# Designing a minibinder for a HicB-like antitoxin

The target is a HicB-like antitoxin domain-containing protein from the Microgenomates group.

Target sequence: MNHDIIRPMKQNIANYTVVINKEKRTGTKKTCYTAFVPTLGIATDADTLEEVQKEIQSLIQFHLECLVSEGEKIQIEDNNVLVARSQVSLPHNAQIATN

Starting binder: RIRIHFIIKSFRKAQNPPVQERYVRALLRALGLDESKEAELTAALRRWAETGDSEPLREIIRSGDNPEAVAEILAGVERTQ

The two are predicted to dock like this:
Amino acid sequence: MNHDIIRPMKQNIANYTVVINKEKRTGTKKTCYTAFVPTLGIATDADTLEEVQKEIQSLIQFHLECLVSEGEKIQIEDNNVLVARSQVSLPHNAQIATN
Amino acid sequence: RIRIHFIIKSFRKAQNPPVQERYVRALLRALGLDESKEAELTAALRRWAETGDSEPLREIIRSGDNPEAVAEILAGVERTQ
């Protein structure tokens, strides 16, 4: 009885950090957008920013369904993920890659 | 529901073996295939990702025990070609 009476509302929504890079496709050199979800270790790509945002959401959904089908616990990204940027001085004589 | 284009993308781009293995297991289950087929299915997916040759994969899919899943997944392979 204890779990059923006072259990908090089942979580229906999860948020995941998505890192999006503008890149070039292998072989064609056409611009594409890659999306990576660090918490789940999954990625996809598309030709436009809008498309990759829809694609990664669909991929997350598919991935979570696969986890559930195997009885795996889902990693929730809440307050355990911090995103920071670091500013550093370049070493003397550094060569910068382009593109 | 099996999203074959995500499975093949995991072989082409991410190359994250634990994720690839999970998707292969999901595919096996959807097709009703025995776990002994895992290595063969993985090799067929890798072949498609590397060469564009999906026929070994299609042969394994056709051997599945669930006709509805077989038809849906084959259609997904065709759309993804």
């Amino acid at each position: 009885m204890n779990h059923d009476i006072i259990r908090p509302m089942k979580q229906n929504i999860a948020n995941y950090t998505v890192v999006i890079n503008k890149e070039k496709r292998t072989g064609t050199k056409k611009t594409c957008y890659t999306a990576f979800v660090p918490t789940l270790g999954i990625a996809t790509d598309a030709d436009t920013l809008e498309e990759v945002q829809k694609e990664i959401q669909s991929l997350i959904q598919f991935h979570l369904e696969c986890l559930v089908s195997e009885g795996e616990k889902i990693q929730i990204e809440d307050n355990n993920v911090l995103v920071a940027r670091s500013q550093v001085s370049l070493p003397h004589n550094a060569q910068i890659a382009t593109n | 529901r099996i999203r074959i284009h995500f499975i093949i993308k995991s072989f082409r781009k991410a190359q994250n073996p634990p994720v690839q293995e999970r998707y292969v297991r999901a595919l096996l289950r959807a097709l009703g295939l025995d776990e002994s087929k895992e290595a063969e299915l993985t090799a067929a997916l890798r072949r498609w990702a590397e060469t564009g040759d999906s026929e070994p994969l299609r042969e394994i899919i056709r051997s599945g025990d669930n006709p509805e899943a077989v038809a849906e997944i084959l259609a997904g392979v065709e759309r993804t070609q």

All structures and binding changes here are computed predictions, not experimental observations.

## The binder's second helix

Q: The starting binder is the first template, the design to beat. Its Tyr23 rests against target Phe62, His63 and Cys66 and hydrogen-bonds to His63. Give a verdict on p.Tyr23Phe: is predicted binding tighter, looser or the same?

A: Looser. The ring keeps those neighbours and adds target Leu59, while binder Gln15 reaches target Ile42 and Ala43. The hydrogen bond disappears with the hydroxyl, which probably explains the loss.

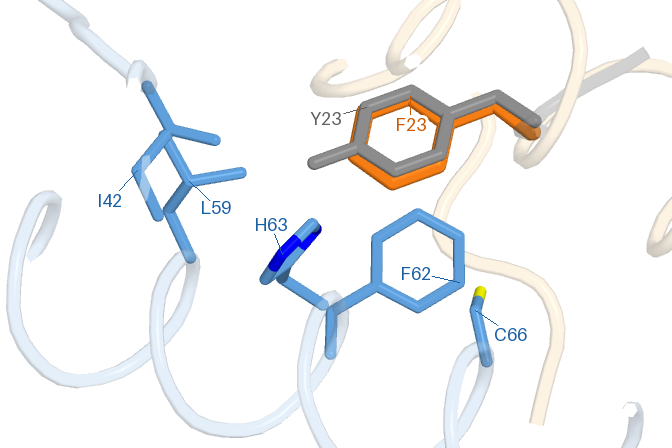
Binder p.Tyr23Phe near target Phe62, His63 and Cys66, with the old side chain gray, the new one orange and target residues blue. Each close-up shows one of several predicted models, with close polar atoms joined by dashes; the text goes by what most predictions agree on, which may be fewer bonds.

Q: Binder Arg22 lies against target Cys66 and Leu67 and forms a salt bridge with Glu70. Does p.Arg22Asn compromise predicted recognition of the target?

A: Yes, severely. The candidate has no reliable binding pose. Short, neutral asparagine probably replaces neither arginine's reach nor its charge.

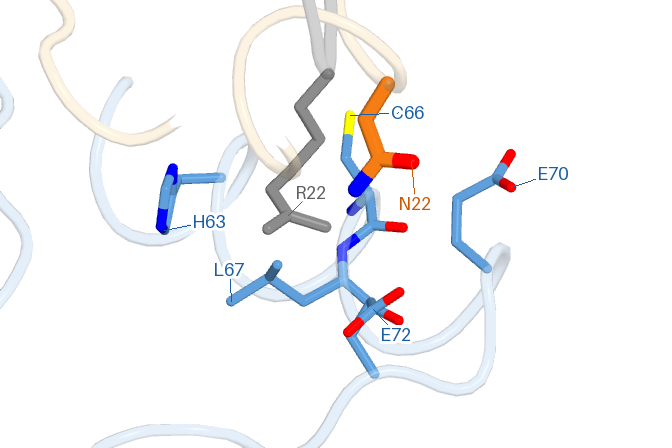
Binder p.Arg22Asn near target Cys66, Leu67 and Glu70.

Q: Binder Arg29 hydrogen-bonds to target Ser69 and meets Glu70 through packing and a salt bridge. Should I expect p.Arg29Lys to leave binding intact, or change it?

A: Leave it about intact, so the template stays. Lysine loses the Glu70 contacts but bonds to both the side chain and backbone of Ser69, which may compensate.

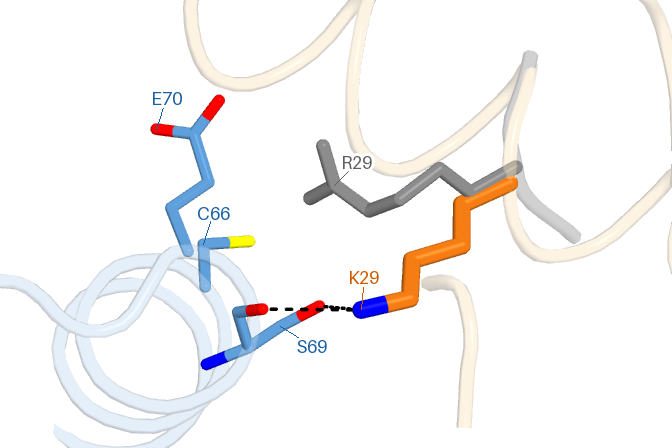
Binder p.Arg29Lys near target Ser69 and Glu70.

## Around the first helix

Q: Binder Lys13 sits near the target's positively charged Arg25, while Thr80, in the fifth helix, has no lasting target contact. What is the predicted verdict on p.Lys13Asn with p.Thr80Gln: tighter, looser or the same?

A: Tighter, and this candidate becomes the template. Asn13 hydrogen-bonds to target Asp45, and binder Lys9 gains a salt bridge there, although binder Asn16 loses its bond to target Gly41. Gln80 stays off the target. Trading repulsion for a hydrogen bond is a plausible cause, but neither mutation is tested alone.

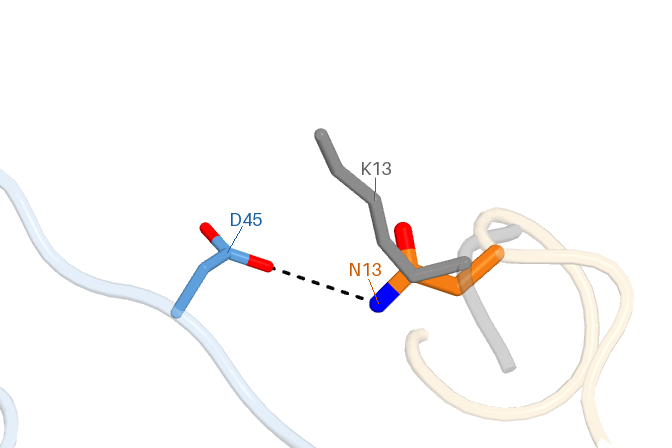
Binder p.Lys13Asn near target Asp45.

Q: In the binder's opening loop, Ile2 grazes target Phe62 and Arg3 packs against it. Does p.Ile2Leu with p.Arg3Lys compromise modelled recognition?

A: No, it is essentially unaffected, and the template stands. Lys3 still covers Phe62, apparently well enough, though Leu2 makes no lasting contact and binder Val19 leaves target His63.

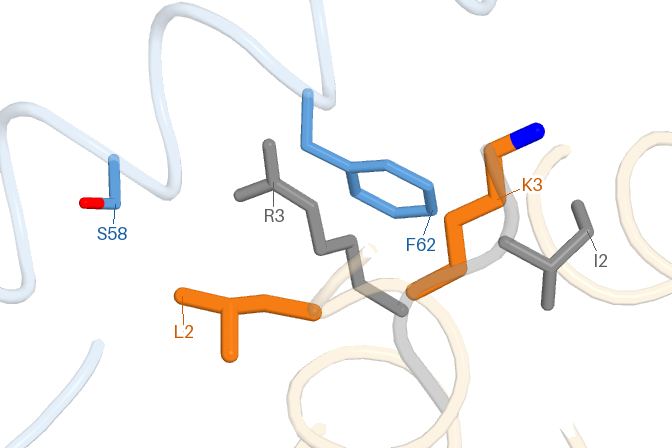
Binder p.Ile2Leu and p.Arg3Lys near target Ser58 and Phe62.

Q: Binder Asn13 bonds to target Asp45, and binder Arg25 packs and pairs charges with target Glu70. Should I expect p.Asn13Gln with p.Arg25Ile to preserve binding, or change it?

A: Change it, much for the worse. No dependable pose emerges. Isoleucine cannot form the salt bridge, and glutamine may overreach Asp45; either could be responsible.

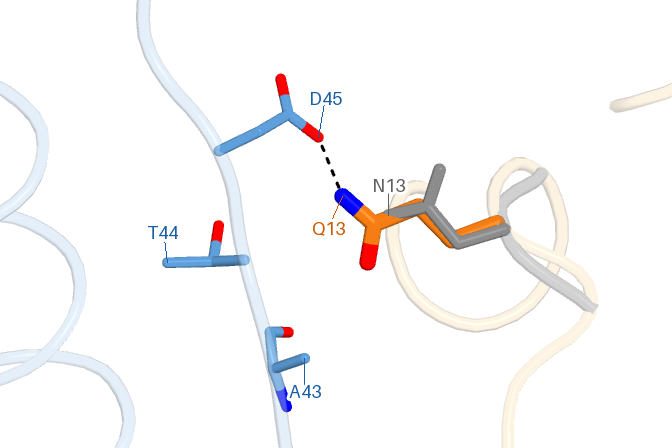
Binder p.Asn13Gln near target Ala43, Thr44 and Asp45.

Q: With binder Asn13 bonded to target Asp45, is p.Asn13His alone predicted to bind tighter, looser or the same?

A: Looser. Histidine keeps a hydrogen bond to Asp45 and also packs against it, so the contacts do not explain the decline. Its ring may fit less comfortably than a small amide.

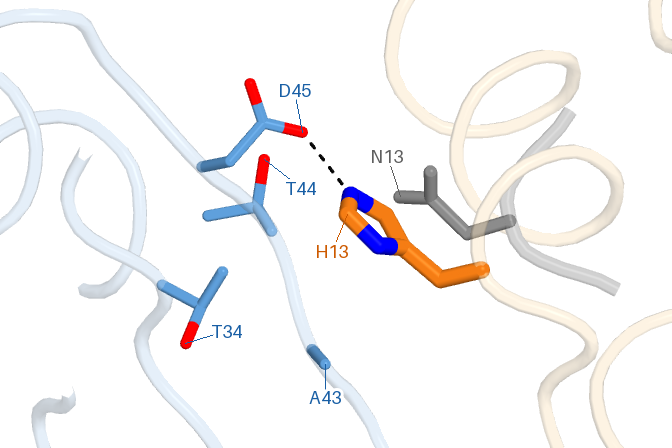
Binder p.Asn13His near target Thr34, Ala43, Thr44 and Asp45.

Q: Binder Gln15, in a loop, brushes target Ala43. Binder Tyr23 lies against target Phe62, His63 and Cys66, bonding to His63. Does p.Gln15Glu with p.Tyr23Trp compromise predicted recognition?

A: Yes, badly, leaving no trustworthy pose. Tryptophan is bulkier and lacks tyrosine's hydroxyl, while glutamate adds negative charge. Their effects cannot be separated here.

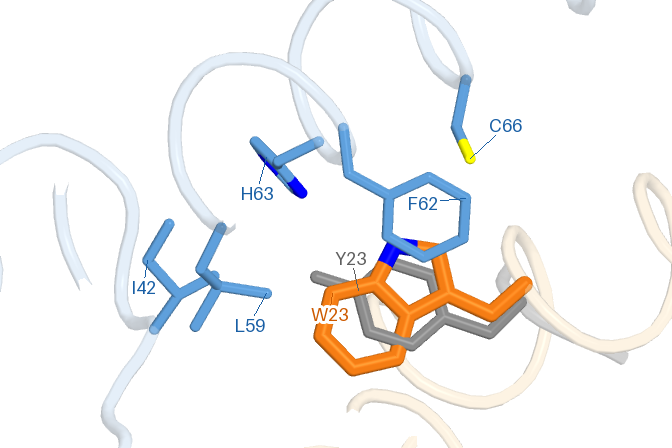
Binder p.Tyr23Trp near target Leu59, Phe62, His63 and Cys66.

Q: Binder Phe6, in the first helix, lies against target Ser58, Leu59 and Phe62. Should I expect p.Phe6Ile to leave binding intact, or change it?

A: Change it, for the better, making this the new template. Ile6 keeps Ser58 and Leu59, while binder Ile2 takes over on Phe62 from Phe6 and Arg3. Binder Ser10 reaches target Leu59, and Asn13 reaches target Ala43. The smaller side chain seems to let the helix settle more closely, although binder Lys9 loses its bond to target Thr44 and its salt bridge with Asp45.

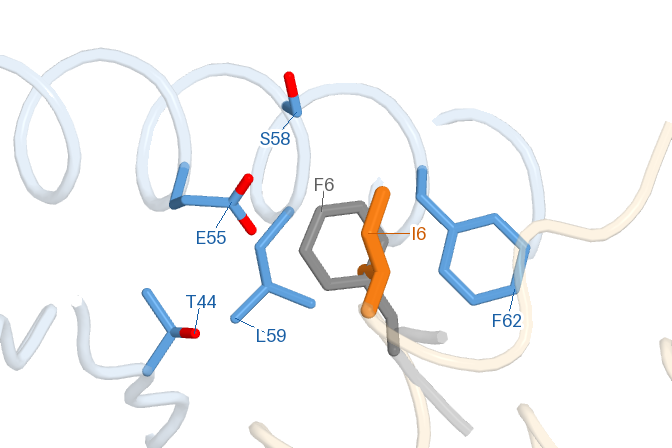
Binder p.Phe6Ile near target Ser58, Leu59 and Phe62.

Q: Binder Asn13 now lies along target Ala43, Thr44 and Asp45, bonding to Asp45. What is the predicted verdict on p.Asn13His in this template?

A: Far looser, with no reliable pose. The closer seating against the target's strand may leave little room for a ring.

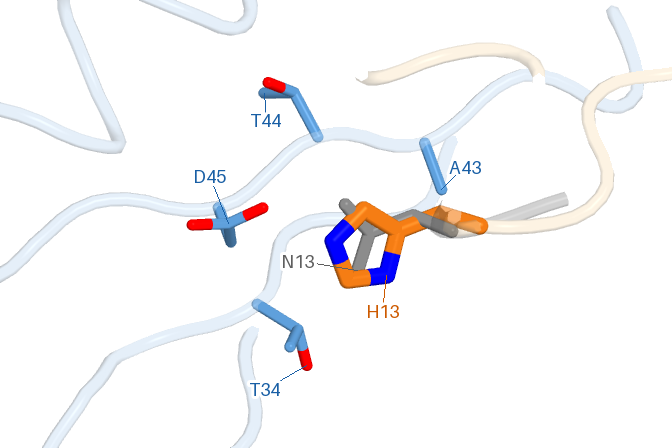
Binder p.Asn13His, overlaid on the template's pose, near target Ala43, Thr44 and Asp45.

## The strand-facing patch and the scaffold

Q: Binder Ala14, in the loop after the first helix, touches target Ile42. Does p.Ala14Tyr compromise modelled recognition?

A: Yes, severely. Tyrosine lies against target Phe36 and Gly41 instead, and binder Ser10 leaves target Leu59. The large ring probably cannot occupy alanine's spot and displaces the helix.

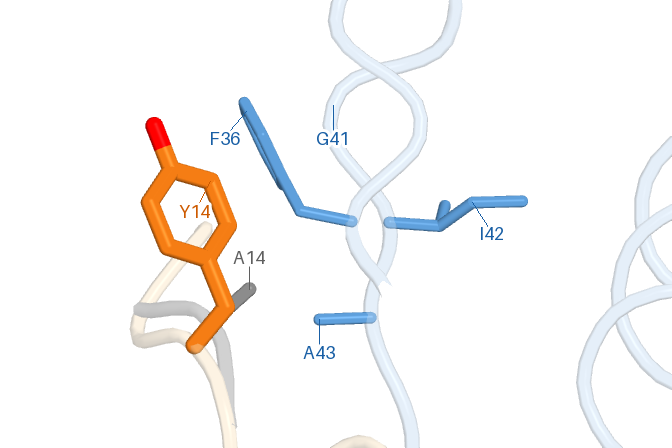
Binder p.Ala14Tyr near target Phe36, Gly41 and Ile42.

Q: Binder Ile2 covers target Phe62, and Asn13 lines target Ala43 through Asp45. Should I expect p.Ile2Val with p.Asn13His to preserve binding, or change it?

A: Change it, much for the worse. Val2 only skims Phe62, and His13 retains just Asp45. Binder His5, Ser10 and Ala14 lose target Glu55, Leu59 and Ile42, respectively, despite new packing by binder Ile6 and Arg29. Histidine alone is harmful in the model, so valine's share is unknown.

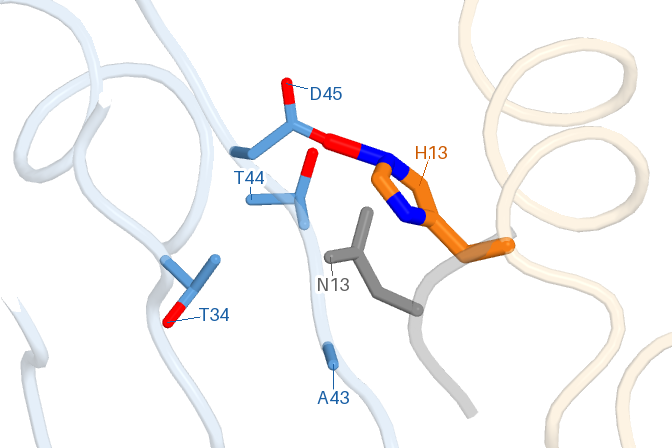
Binder p.Asn13His near target Thr34, Ala43, Thr44 and Asp45.

Q: Binder Ile73, in the fifth helix, has no lasting target contact. Give a verdict on p.Ile73Ala: is predicted binding tighter, looser or the same?

A: Far looser. Ala73 also stays off the target, yet the interface shifts. Binder Ile2, Ile6 and Ser10 find new partners, while Ile6 leaves target Ser58 and Ala14 leaves target Ile42. Isoleucine may brace the fold that positions them.

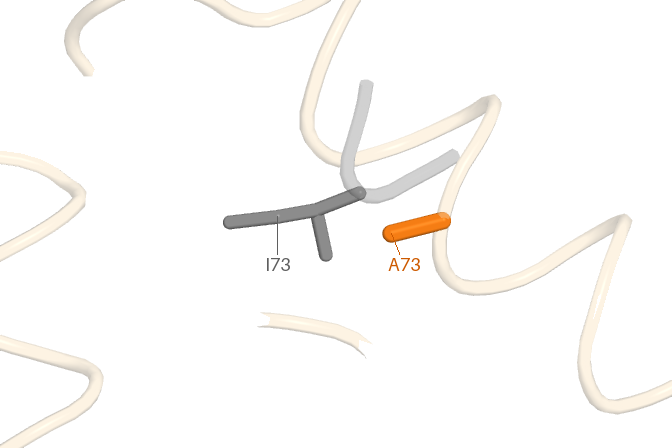
Binder p.Ile73Ala, with the old binder overlaid on the new pose and no target residue close enough to draw.

Q: Binder Asn13 lines target Ala43 through Asp45, while terminal Gln81 has no regular partner on the target. Does p.Asn13His with p.Gln81Asn compromise predicted recognition?

A: Yes, greatly. His13 holds only Asp45, and Asn81 remains unengaged. Binder Ile2, His5 and Ser10 lose their holds on the target's helix. Histidine is the likelier cause, given its behaviour alone.

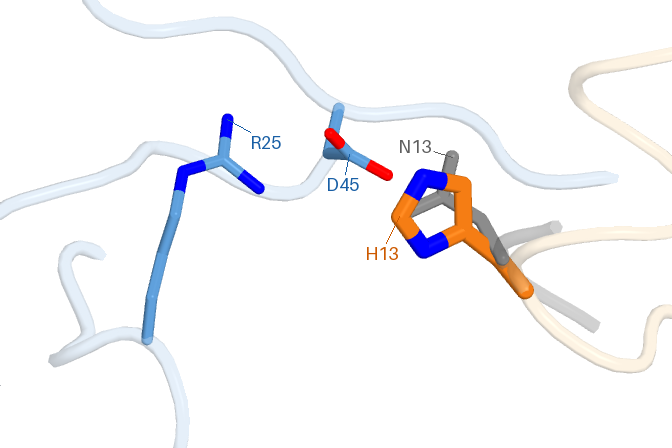
Binder p.Asn13His, with the old binder overlaid on the new pose, near target Arg25 and Asp45.

Q: Binder Ala30, in the second helix, makes no lasting target contact, whereas Asn13 lies along the target's strand. Should I expect p.Asn13His with p.Ala30Arg to leave binding intact, or change it?

A: Change it, sharply for the worse. His13 touches target Thr44 and bonds to Asp45's side chain and backbone, while Arg30 finds no partner. Binder Ser10, Ala14 and Val19 lose packing, suggesting that local hydrogen bonds cannot offset a poorer overall fit.

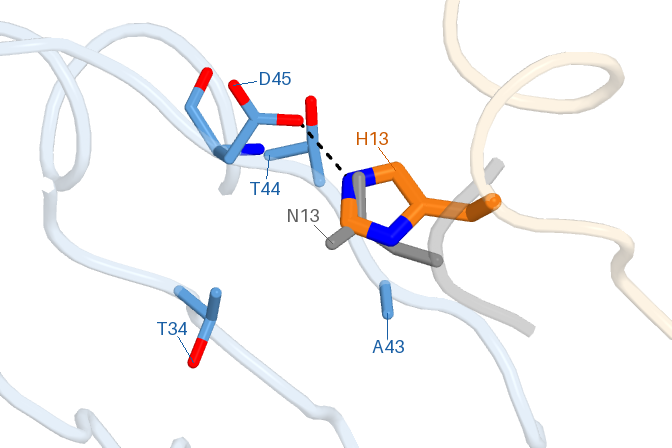
Binder p.Asn13His near target Thr34, Ala43, Thr44 and Asp45.

Q: Binder Gln15 now has no lasting target contact, and Val19, in the second helix, rests on target Ile42 and His63. Is p.Gln15Glu with p.Val19Ile predicted to bind tighter, looser or the same?

A: Far looser. Both new residues only brush the target around Ile42. Binder Arg3 gains a salt bridge with target Glu65, but Ile2, Ser10 and Asn13 lose packing. Extra bulk or the new charge could be responsible.

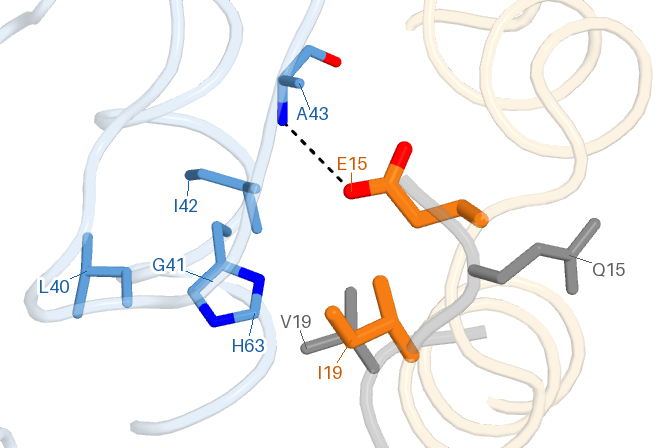
Binder p.Gln15Glu and p.Val19Ile near target Gly41, Ile42, Ala43 and His63.

Q: Binder Glu38, in the third helix, has no persistent target contact. Does p.Glu38Val compromise modelled recognition?

A: Yes, severely, and no credible pose remains. Interface contacts offer no explanation; valine, a poor helix former, may unsettle the fold.

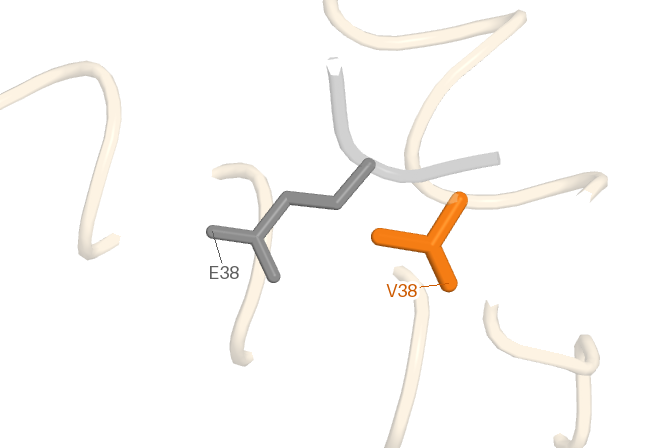
Binder p.Glu38Val, overlaid on the template's pose, with no target residue close enough to draw.

Q: Binder Ile8 sits in the first helix without a lasting target contact. Should I expect p.Ile8Leu to leave binding intact, or change it?

A: Change it, much for the worse. Leu8 also stays off the target. Binder Arg3 and Ile6 gain contacts, but Ile2, His5 and Ser10 lose theirs. Altered internal packing may reposition the helix.

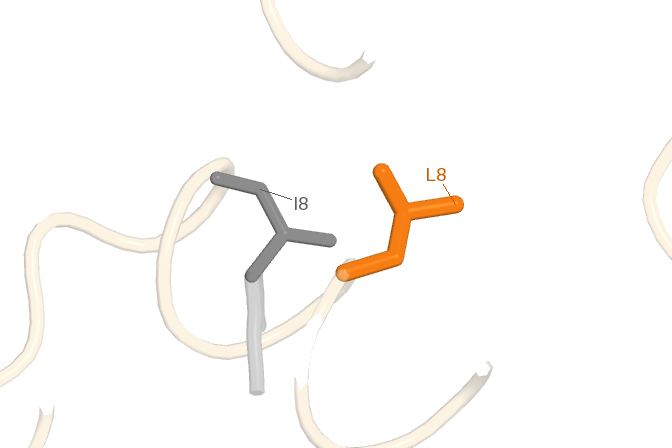
Binder p.Ile8Leu, with no target residue close enough to draw.

## The whole interface

The best design carries p.Phe6Ile, p.Lys13Asn and p.Thr80Gln. It has a confidently modelled interface and is predicted to bind far better than the start.

Final binder: RIRIHIIIKSFRNAQNPPVQERYVRALLRALGLDESKEAELTAALRRWAETGDSEPLREIIRSGDNPEAVAEILAGVERQQ

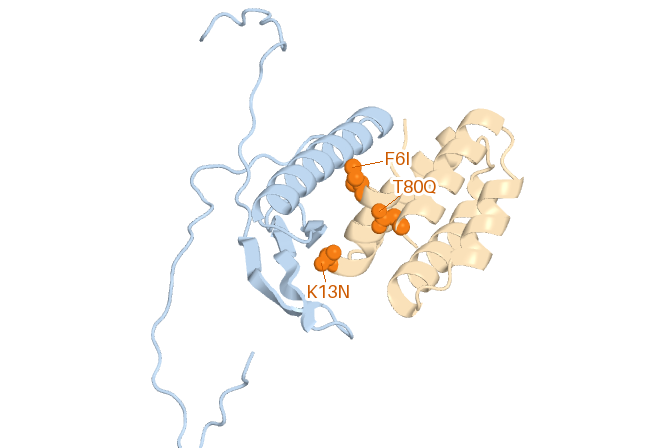
The final complex, with the target pale blue, the binder pale orange and side chains that differ from the start as orange spheres.

Along the target's helix, the predictions favor hydrophobic cover for Leu59 and Phe62, with isoleucine preferred to phenylalanine at binder position 6 and support from Ile2, Ile7 and Ser10. Binder Tyr23 supplies both a ring for packing and a hydroxyl for target His63. Target Glu70 draws long, positive side chains from binder positions 22, 25 and 29. Arg22 appears especially important, while position 29 tolerates lysine.

Along the target's strand, the predictions favor compact residues: binder Asn13 bonding to target Asp45, and binder Ala14 and Val19 against target Ile42. They argue against rings at binder positions 13 and 14, and against assuming that binder Ile8, Glu38 or Ile73 can change freely just because they do not touch the target.